Biochemist: Which surface of the target does this binder cover? The target is a bacterial tRNA-binding protein, and the binder is a 72-residue minibinder.

Target sequence: MDQTQPPDPIAIDDFLKLDVRVGTIVEAAPIPQARRPAYRLVIDLGPALGLKKSSAQVTVRYTPETLVGRQVLCVVNLPPRQVGPVRSEVLTLGVPDGDGAVVLIAPERAVPNGGRLY

Starting binder: SNRLLTAAELFEKVVDQWELSPKATEEFGKEFEAAVKKAGADSEDEQLKALREAMKKLGWDADDEILREAIQ

A model of the two together, with the target as the first chain:
Amino acid sequence: MDQTQPPDPIAIDDFLKLDVRVGTIVEAAPIPQARRPAYRLVIDLGPALGLKKSSAQVTVRYTPETLVGRQVLCVVNLPPRQVGPVRSEVLTLGVPDGDGAVVLIAPERAVPNGGRLY
Amino acid sequence: SNRLLTAAELFEKVVDQWELSPKATEEFGKEFEAAVKKAGADSEDEQLKALREAMKKLGWDADDEILREAIQ
């Protein structure tokens, strides 16, 4: 299951090309038109970036009610993707748990929205 | 690629790229078929118009960059 080949190394400048920001989920709702279960999230990414939409397949461990108010990490500099009726503008980050369900990545403590991962 | 997709090829590509459920595929397919009958699908411009019309009829949010990517 976890047998992967290590990738070739990258430069630190490659890592820094990703723009990953902290945001707070302010709205969450199912996307019934999506092939796989997903939520449409509206995320407050701070005063510079504002509100952004994200499609996230986080329906196993979360409900809309438990999602609202939660801080998450988002990649903000990818091209948007269409998921059914939703234009997904940012990529909300998660990792698999022991059962393979997505668990969101968040700052350890509350921080201002819009802070950049480094 | 420079090759123009057929309407059927474009439909299949959109269903995959936009991750449509079976029900959404049926709904989109109905509106896309109607839009192709009105606008044609024999050029990229006609295909863009048909996609826009189907999205508008369904109230789906997309922009031209996403639509142009589907056509390529």

Structural biologist: It covers the target's loop around Gln33 and Arg35, the strands and turn from Arg81 to Arg87, and nearby Lys53. Binder residues 15 to 24 and 60 to 66 meet this surface through backbone hydrogen bonds, salt bridges and packing. Every structure and effect on binding we discuss is computed, not measured.

Biochemist: What happens with Trp60Phe/Ala62Glu in the binder?

Structural biologist: The pair is predicted to destabilize the complex. In this binder loop, Phe60 still rests on the target's Gly84 and Pro85, while Glu62 finds no lasting partner. Elsewhere, salt bridges to the target's Arg35 and Lys53 disappear, as does a hydrogen bond to its Gln33, suggesting that the whole binder shifts.

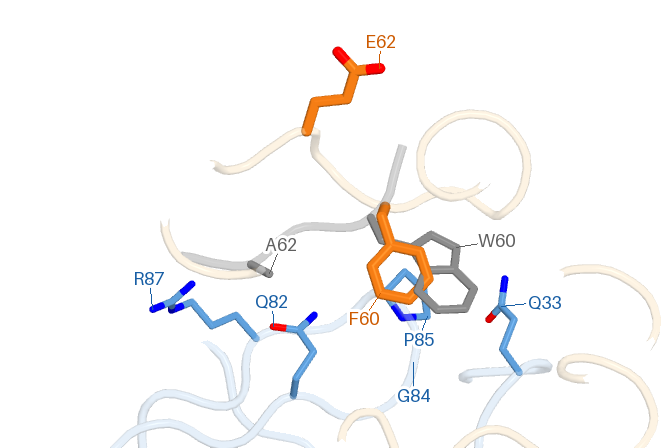
Trp60Phe/Ala62Glu near target Gln82, Gly84 and Pro85, with old side chains gray, new ones orange and target residues blue. Throughout, dashed lines are the polar contacts of just the one model drawn; the discussion ignores those that don't recur across predictions.

Biochemist: And Gln17His?

Structural biologist: Predicted stability is essentially unchanged, so the starting design remains the running best. Either side chain, on helix 1, only grazes the target's Gln82, so there seems little to gain or lose.

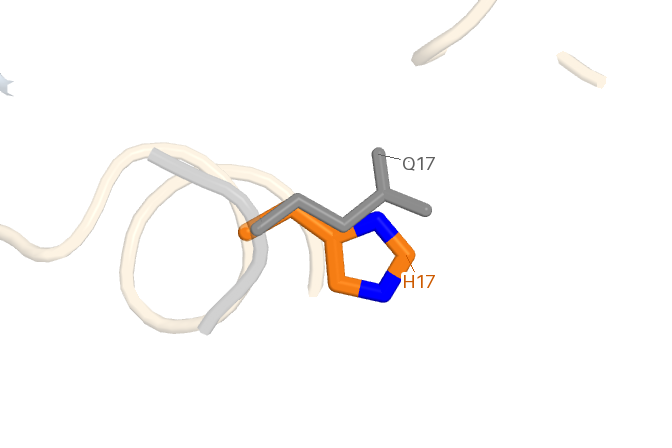
Gln17His, with no target residue close enough to draw.

Biochemist: What about Trp18Met/Glu19Asp?

Structural biologist: This candidate is predicted to destabilize the complex. Met18 keeps the backbone hydrogen bond with the target's Gly84, but the shorter Asp19 moves its salt bridge from target Arg81 to Arg36. Binder Val15 and Asp16 also let go of target Arg35. The switch of partner may pull the loop out of place, though either mutation could be responsible.

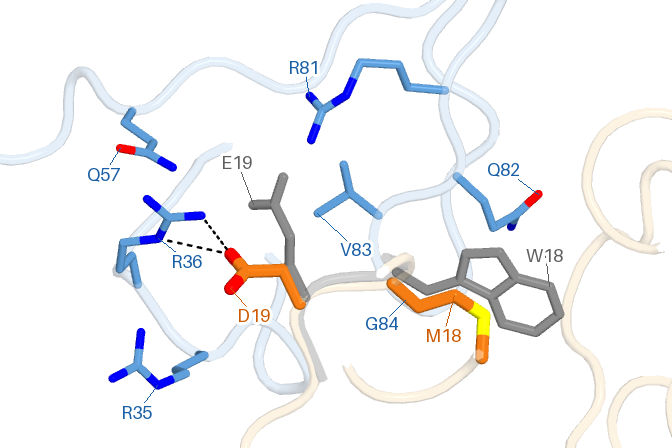
Trp18Met/Glu19Asp with target Arg35, Arg36, Arg81, Gln82 and Gly84.

Biochemist: How does Val15Asn fare?

Structural biologist: It is predicted to destabilize the complex severely. Val15, in helix 1, hydrogen bonds through its backbone to the target's Arg35; with asparagine, the binder cannot be placed reliably. Asparagine is polar and a poor helix former, so it may disturb the structure presenting that backbone.

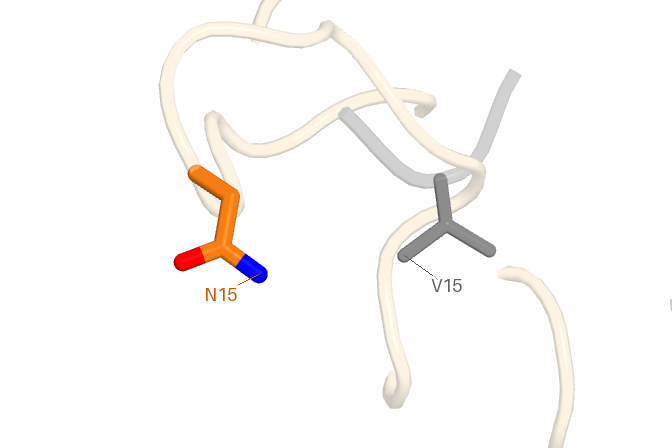
Val15Asn, with no target residue drawn.

Biochemist: What does Ala24Glu do?

Structural biologist: The prediction is that it destabilizes the complex. Ala24, on helix 2, fits against the target's Gln33, whereas glutamate only brushes that area. Some new packing appears elsewhere, but binder Glu19 and Ser21 lose their backbone pairing with target Arg35 and Gln33. The larger, charged side chain probably prevents a close approach.

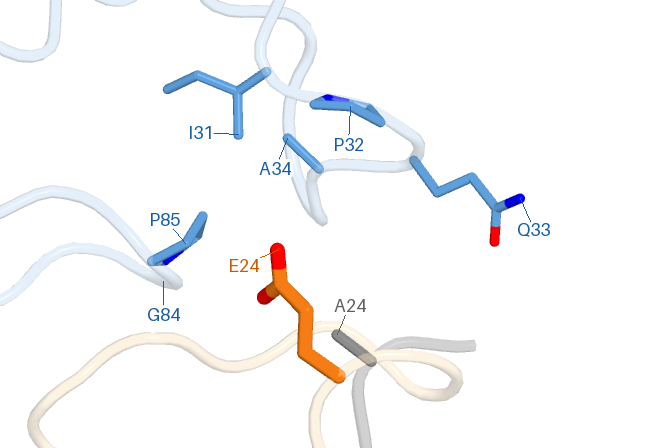
Ala24Glu beside target Pro32, Gln33, Ala34, Gly84 and Pro85.

Biochemist: And Ile66Val?

Structural biologist: It is predicted to leave stability about the same and is not kept. On helix 4, valine still lies against the target's Gln82 but no longer reaches its Arg87. Trimming a carbon while keeping a branched hydrophobic shape appears tolerable.

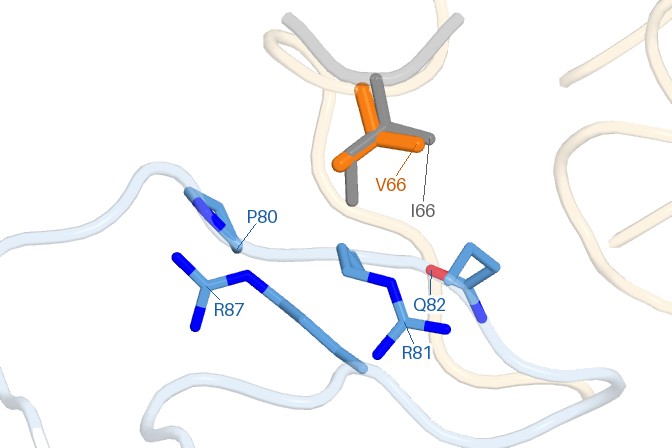
Ile66Val with target Pro80, Arg81, Gln82 and Arg87.

Biochemist: What comes of Val15Met/Leu20Tyr?

Structural biologist: Together they are predicted to destabilize the complex. Tyr20 adds packing against the target's Gln33, Gly84 and Pro85 and a hydrogen bond to the Gly84 backbone. However, Met15 loses the backbone bond to target Arg35, and binder Trp60 slips off Gly84. The new contacts may come at the expense of more useful ones.

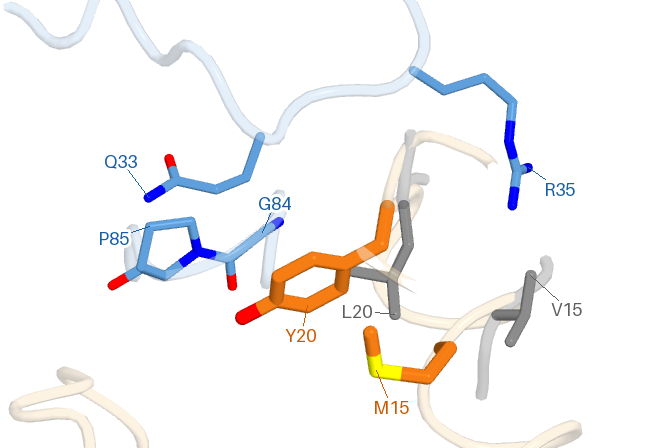
Val15Met/Leu20Tyr with target Gln33, Arg35, Gly84 and Pro85.

Biochemist: What about Glu69Arg?

Structural biologist: This mutation is predicted to stabilize the complex, and the candidate becomes the running best. Glu69 has no lasting target contact, but arginine reaches from helix 4 to hydrogen bond with the backbone of the target's Pro80. Its long side chain can donate to a carbonyl, which glutamate cannot. Binder Glu65, Ile66 and Glu19 also gain packing against target Pro80, Arg81 and Val83, respectively, suggesting a closer fit.

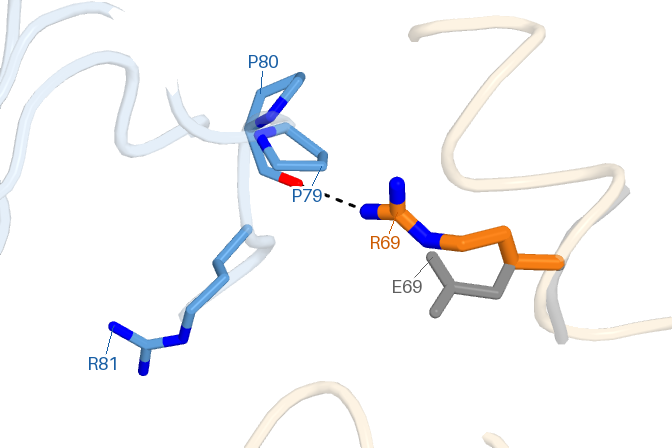
Glu69Arg beside target Pro79, Pro80 and Arg81.

Biochemist: On that background, what does Ser21Trp/Ile66Gln do?

Structural biologist: It is predicted to destabilize the complex greatly, leaving no dependable binding arrangement. Ser21 normally hydrogen bonds to the target's Gln33 backbone, and Ile66 nestles among its Pro80, Arg81, Gln82 and Arg87. Tryptophan may crowd the first site and glutamine may be too polar for the second, but their effects cannot be separated.

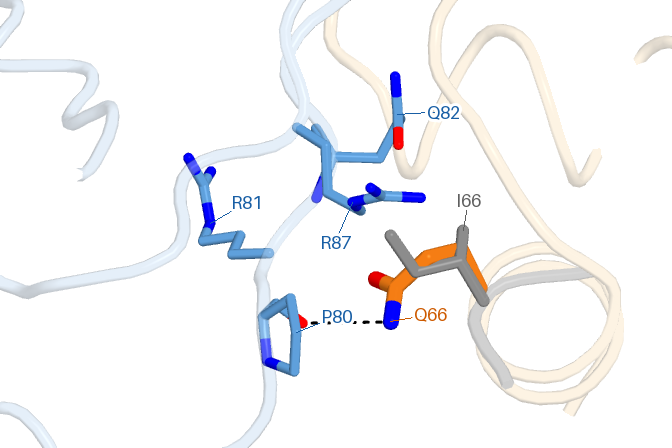
Ile66Gln with target Pro80, Arg81, Gln82 and Arg87.

Biochemist: And Glu19Asp/Trp60Val?

Structural biologist: That pair is also predicted to destabilize the complex strongly, and the binder's position becomes uncertain. In the running best, Glu19 forms a salt bridge with the target's Arg81, and Trp60 covers its Gly84 and Pro85. Shortening both loop side chains plausibly weakens both attachments at once.

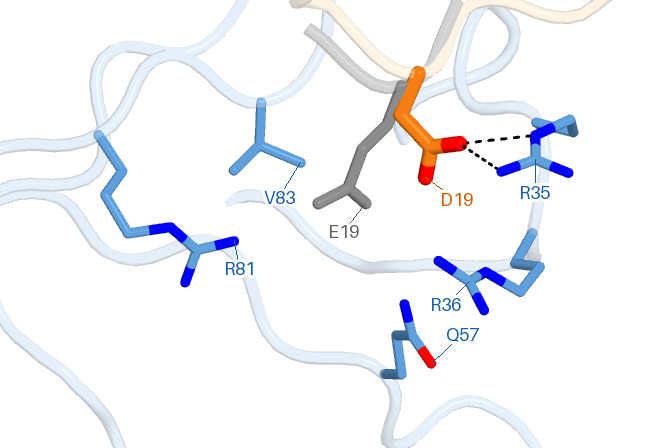
Glu19Asp with target Arg35, Arg36, Arg81 and Val83.

Biochemist: How does Lys13Arg/Ser21Asn fare?

Structural biologist: It is predicted to stabilize the complex, so both mutations join the running best. Asn21 keeps serine's bonds to the target's Gln33, adds a hydrogen bond to its Pro32 backbone and lies against its Ala34. A compact amide suits such exposed backbone. Position 13, in helix 1, has no steady target contact either way, making Asn21 the likelier contributor, though it is not tested alone.

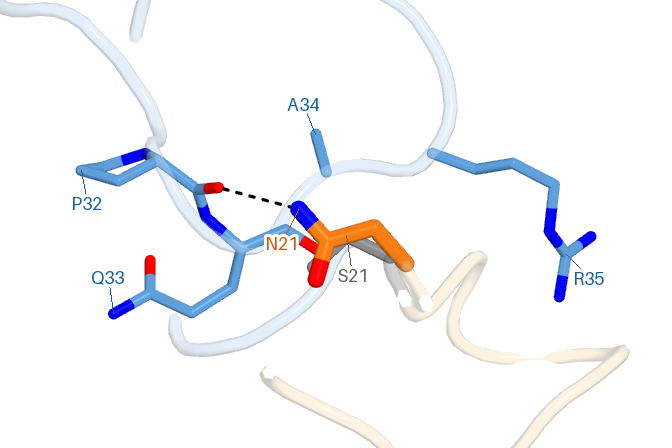
Ser21Asn beside target Pro32, Gln33, Ala34 and Arg35.

Biochemist: What happens with Glu53Arg?

Structural biologist: The predicted effect is neutral, and glutamate stays. Neither residue at this helix 3 position engages the target. Binder Asp61 loses a salt bridge with target Arg87, apparently at little cost.

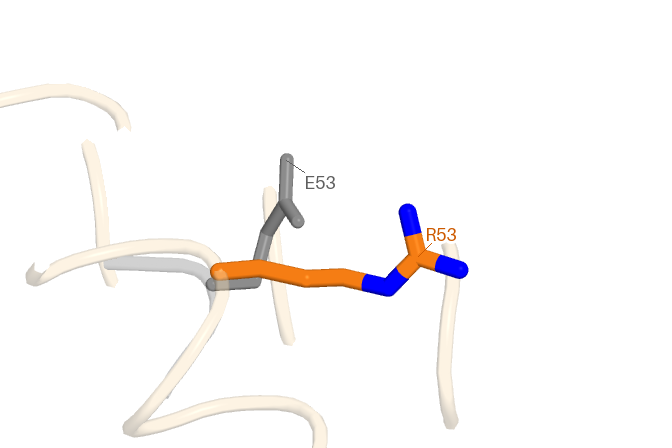
Glu53Arg, with no target residue close enough to draw.

Biochemist: What about Asn21Phe/Ile66Glu?

Structural biologist: This candidate is predicted to destabilize the complex sharply, with no trustworthy placement of the binder. Phenylalanine cannot make asparagine's side-chain hydrogen bonds to the target loop, and glutamate puts charge where Ile66 presses against target Pro80, Gln82 and Arg87. Either could be the cause.

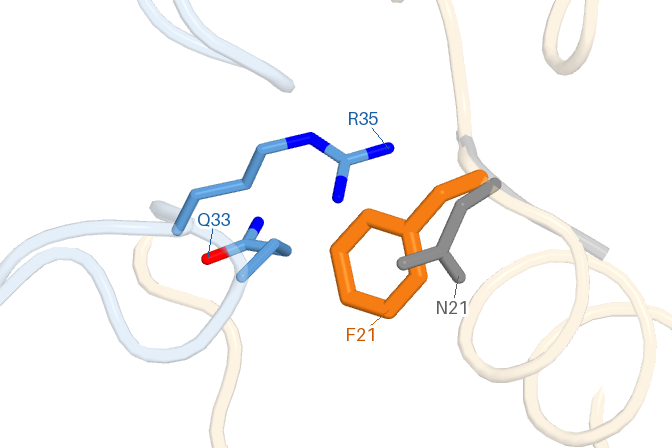
Asn21Phe with target Gln33 and Arg35.

Biochemist: And Val15Phe/Gln17Tyr?

Structural biologist: These helix 1 mutations are predicted to destabilize the complex greatly. Yet Phe15 keeps the backbone hydrogen bond to the target's Arg35, and Tyr17 skims its Gln82 just as glutamine does. The contacts do not explain this result.

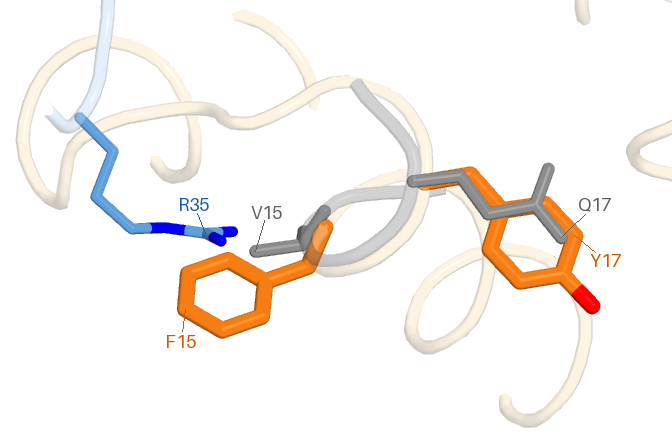
Val15Phe/Gln17Tyr with target Arg35.

Biochemist: What does Leu20Ile do?

Structural biologist: It is predicted to destabilize the complex. The backbone of Leu20 hydrogen bonds to the target's Arg35, whereas isoleucine loses that bond and makes only glancing contact. Branching nearer the main chain may change the shape of the binder loop, although the two residues are the same size.

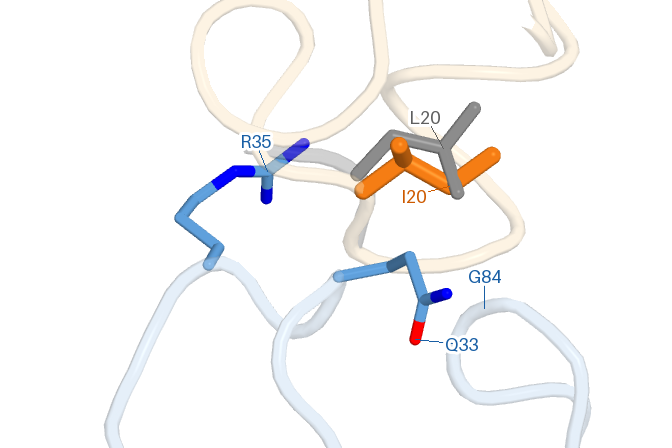
Leu20Ile with target Gln33, Arg35 and Gly84.

Biochemist: What comes of Trp60Ile/Glu65Ile?

Structural biologist: The prediction is that they strongly destabilize the complex. Ile60 touches the target's Pro85 but no longer its Gly84, Ile65 loses a faint contact with target Pro80, and binder Ile66 leaves target Arg87. A broad, flat ring probably covers the glycine and proline turn better, though position 65 may share the blame.

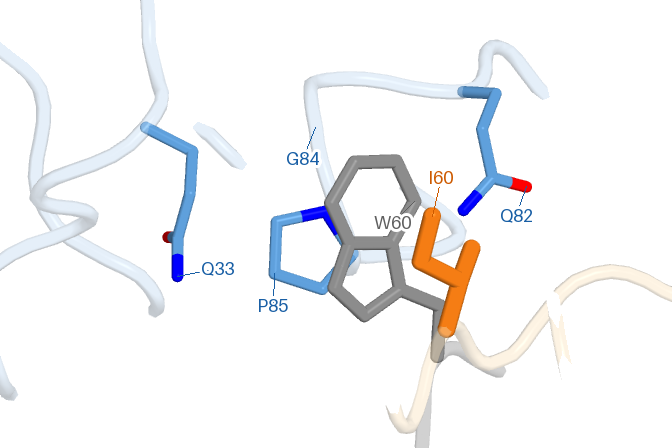
Trp60Ile with target Gln33, Gln82, Gly84 and Pro85.

Biochemist: How does Ile66Trp fare?

Structural biologist: It is predicted to destabilize the complex severely. Tryptophan still meets the target's Pro80 and Arg87 but loses its Gln82, and binder Asp61 loses its backbone hydrogen bonds to target Gln82 and Pro85. Since the smaller valine is tolerated earlier, excess bulk seems to lever the neighboring binder loop away.

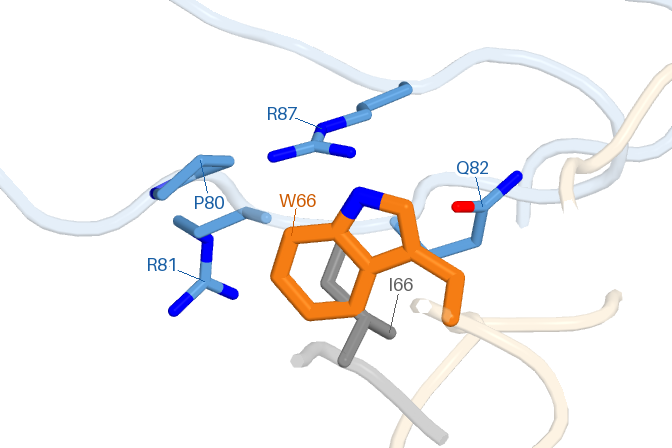
Ile66Trp with target Pro80, Arg81, Gln82 and Arg87.

Biochemist: And the binder's Ala35Gly/Met55Ala?

Structural biologist: The pair is predicted to stabilize the complex and is carried forward. Binder position 35, in helix 2, has no steady target contact before or after, and shortening Met55 in helix 3 only removes a marginal contact with the target's Gln82. The contacts offer no explanation, and neither mutation can be credited alone.

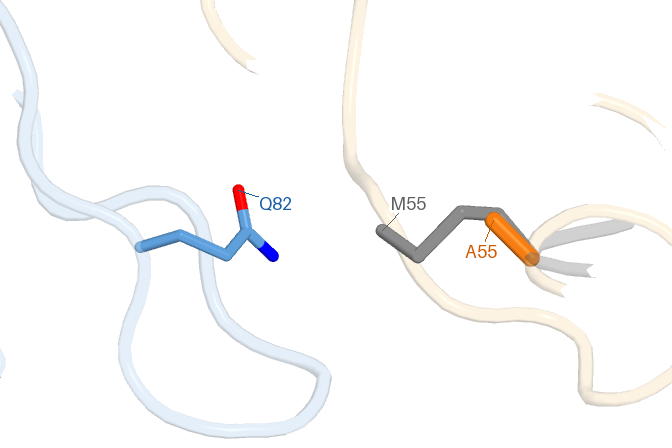
Met55Ala with target Gln82.

Biochemist: What about Trp18Pro?

Structural biologist: It is predicted to destabilize the complex greatly, and no reliable pose emerges. Trp18, at the end of helix 1, leans on the target's Gln82 and pairs its backbone with target Gly84. Proline removes the ring system, lacks an amide hydrogen and restricts the main chain, which probably disrupts this segment.

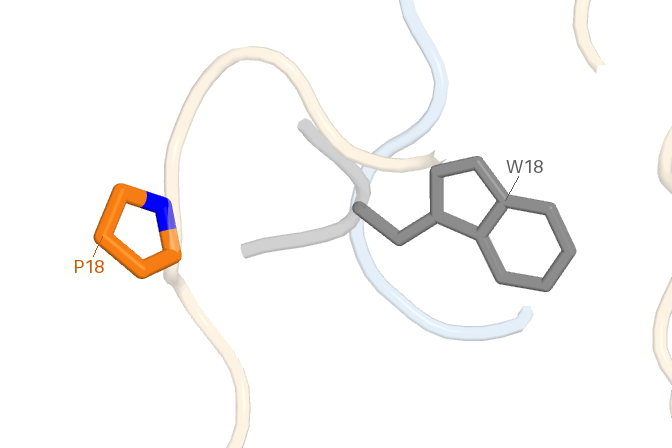
Trp18Pro, with no target residue drawn.

Biochemist: Which design comes out best overall?

Structural biologist: The one carrying Lys13Arg/Ser21Asn/Ala35Gly/Met55Ala/Glu69Arg. It is predicted to form a far more stable complex than the starting design, with a confidently modelled interface.

Final binder: SNRLLTAAELFERVVDQWELNPKATEEFGKEFEAGVKKAGADSEDEQLKALREAAKKLGWDADDEILRRAIQ

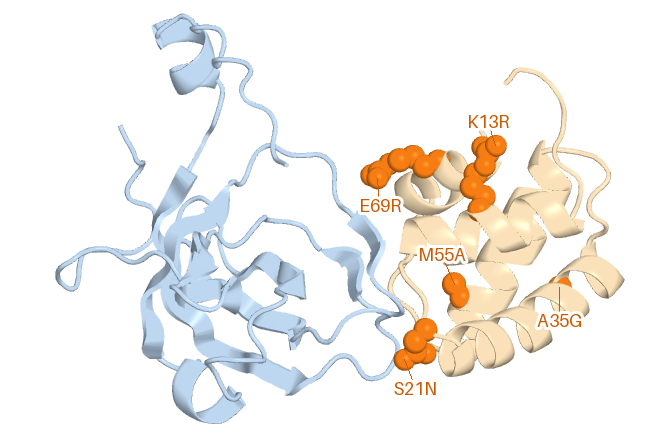
The whole final complex, with the target pale blue, the binder pale orange and side chains that differ from the start as orange spheres.

Biochemist: So what does this target want from a binder?

Structural biologist: The predictions favor a binder that matches the target's exposed backbone and meets its basic side chains with acids. Binder Val15, Trp18, Glu19 and Leu20 present main chain to target Arg35 and Gly84, while Glu19 also pairs with target Arg81. Binder Asp61 combines backbone bonds with salt bridges to target Lys53 and Arg87.

Around these, the favored binder has a compact polar residue such as asparagine at 21, a small one at 24, tryptophan at 60, a medium branched hydrophobe at 66 and a long hydrogen bond donor, arginine, at 69. The evidence for 21 and 60 comes only from paired mutations.

The predictions argue against asparagine at 15, proline at 18, isoleucine at 20, glutamate at 24 and tryptophan at 66, and more tentatively against aromatics at 21 or a shorter acid at 19. They also discourage gaining side-chain contact at the cost of existing backbone hydrogen bonds.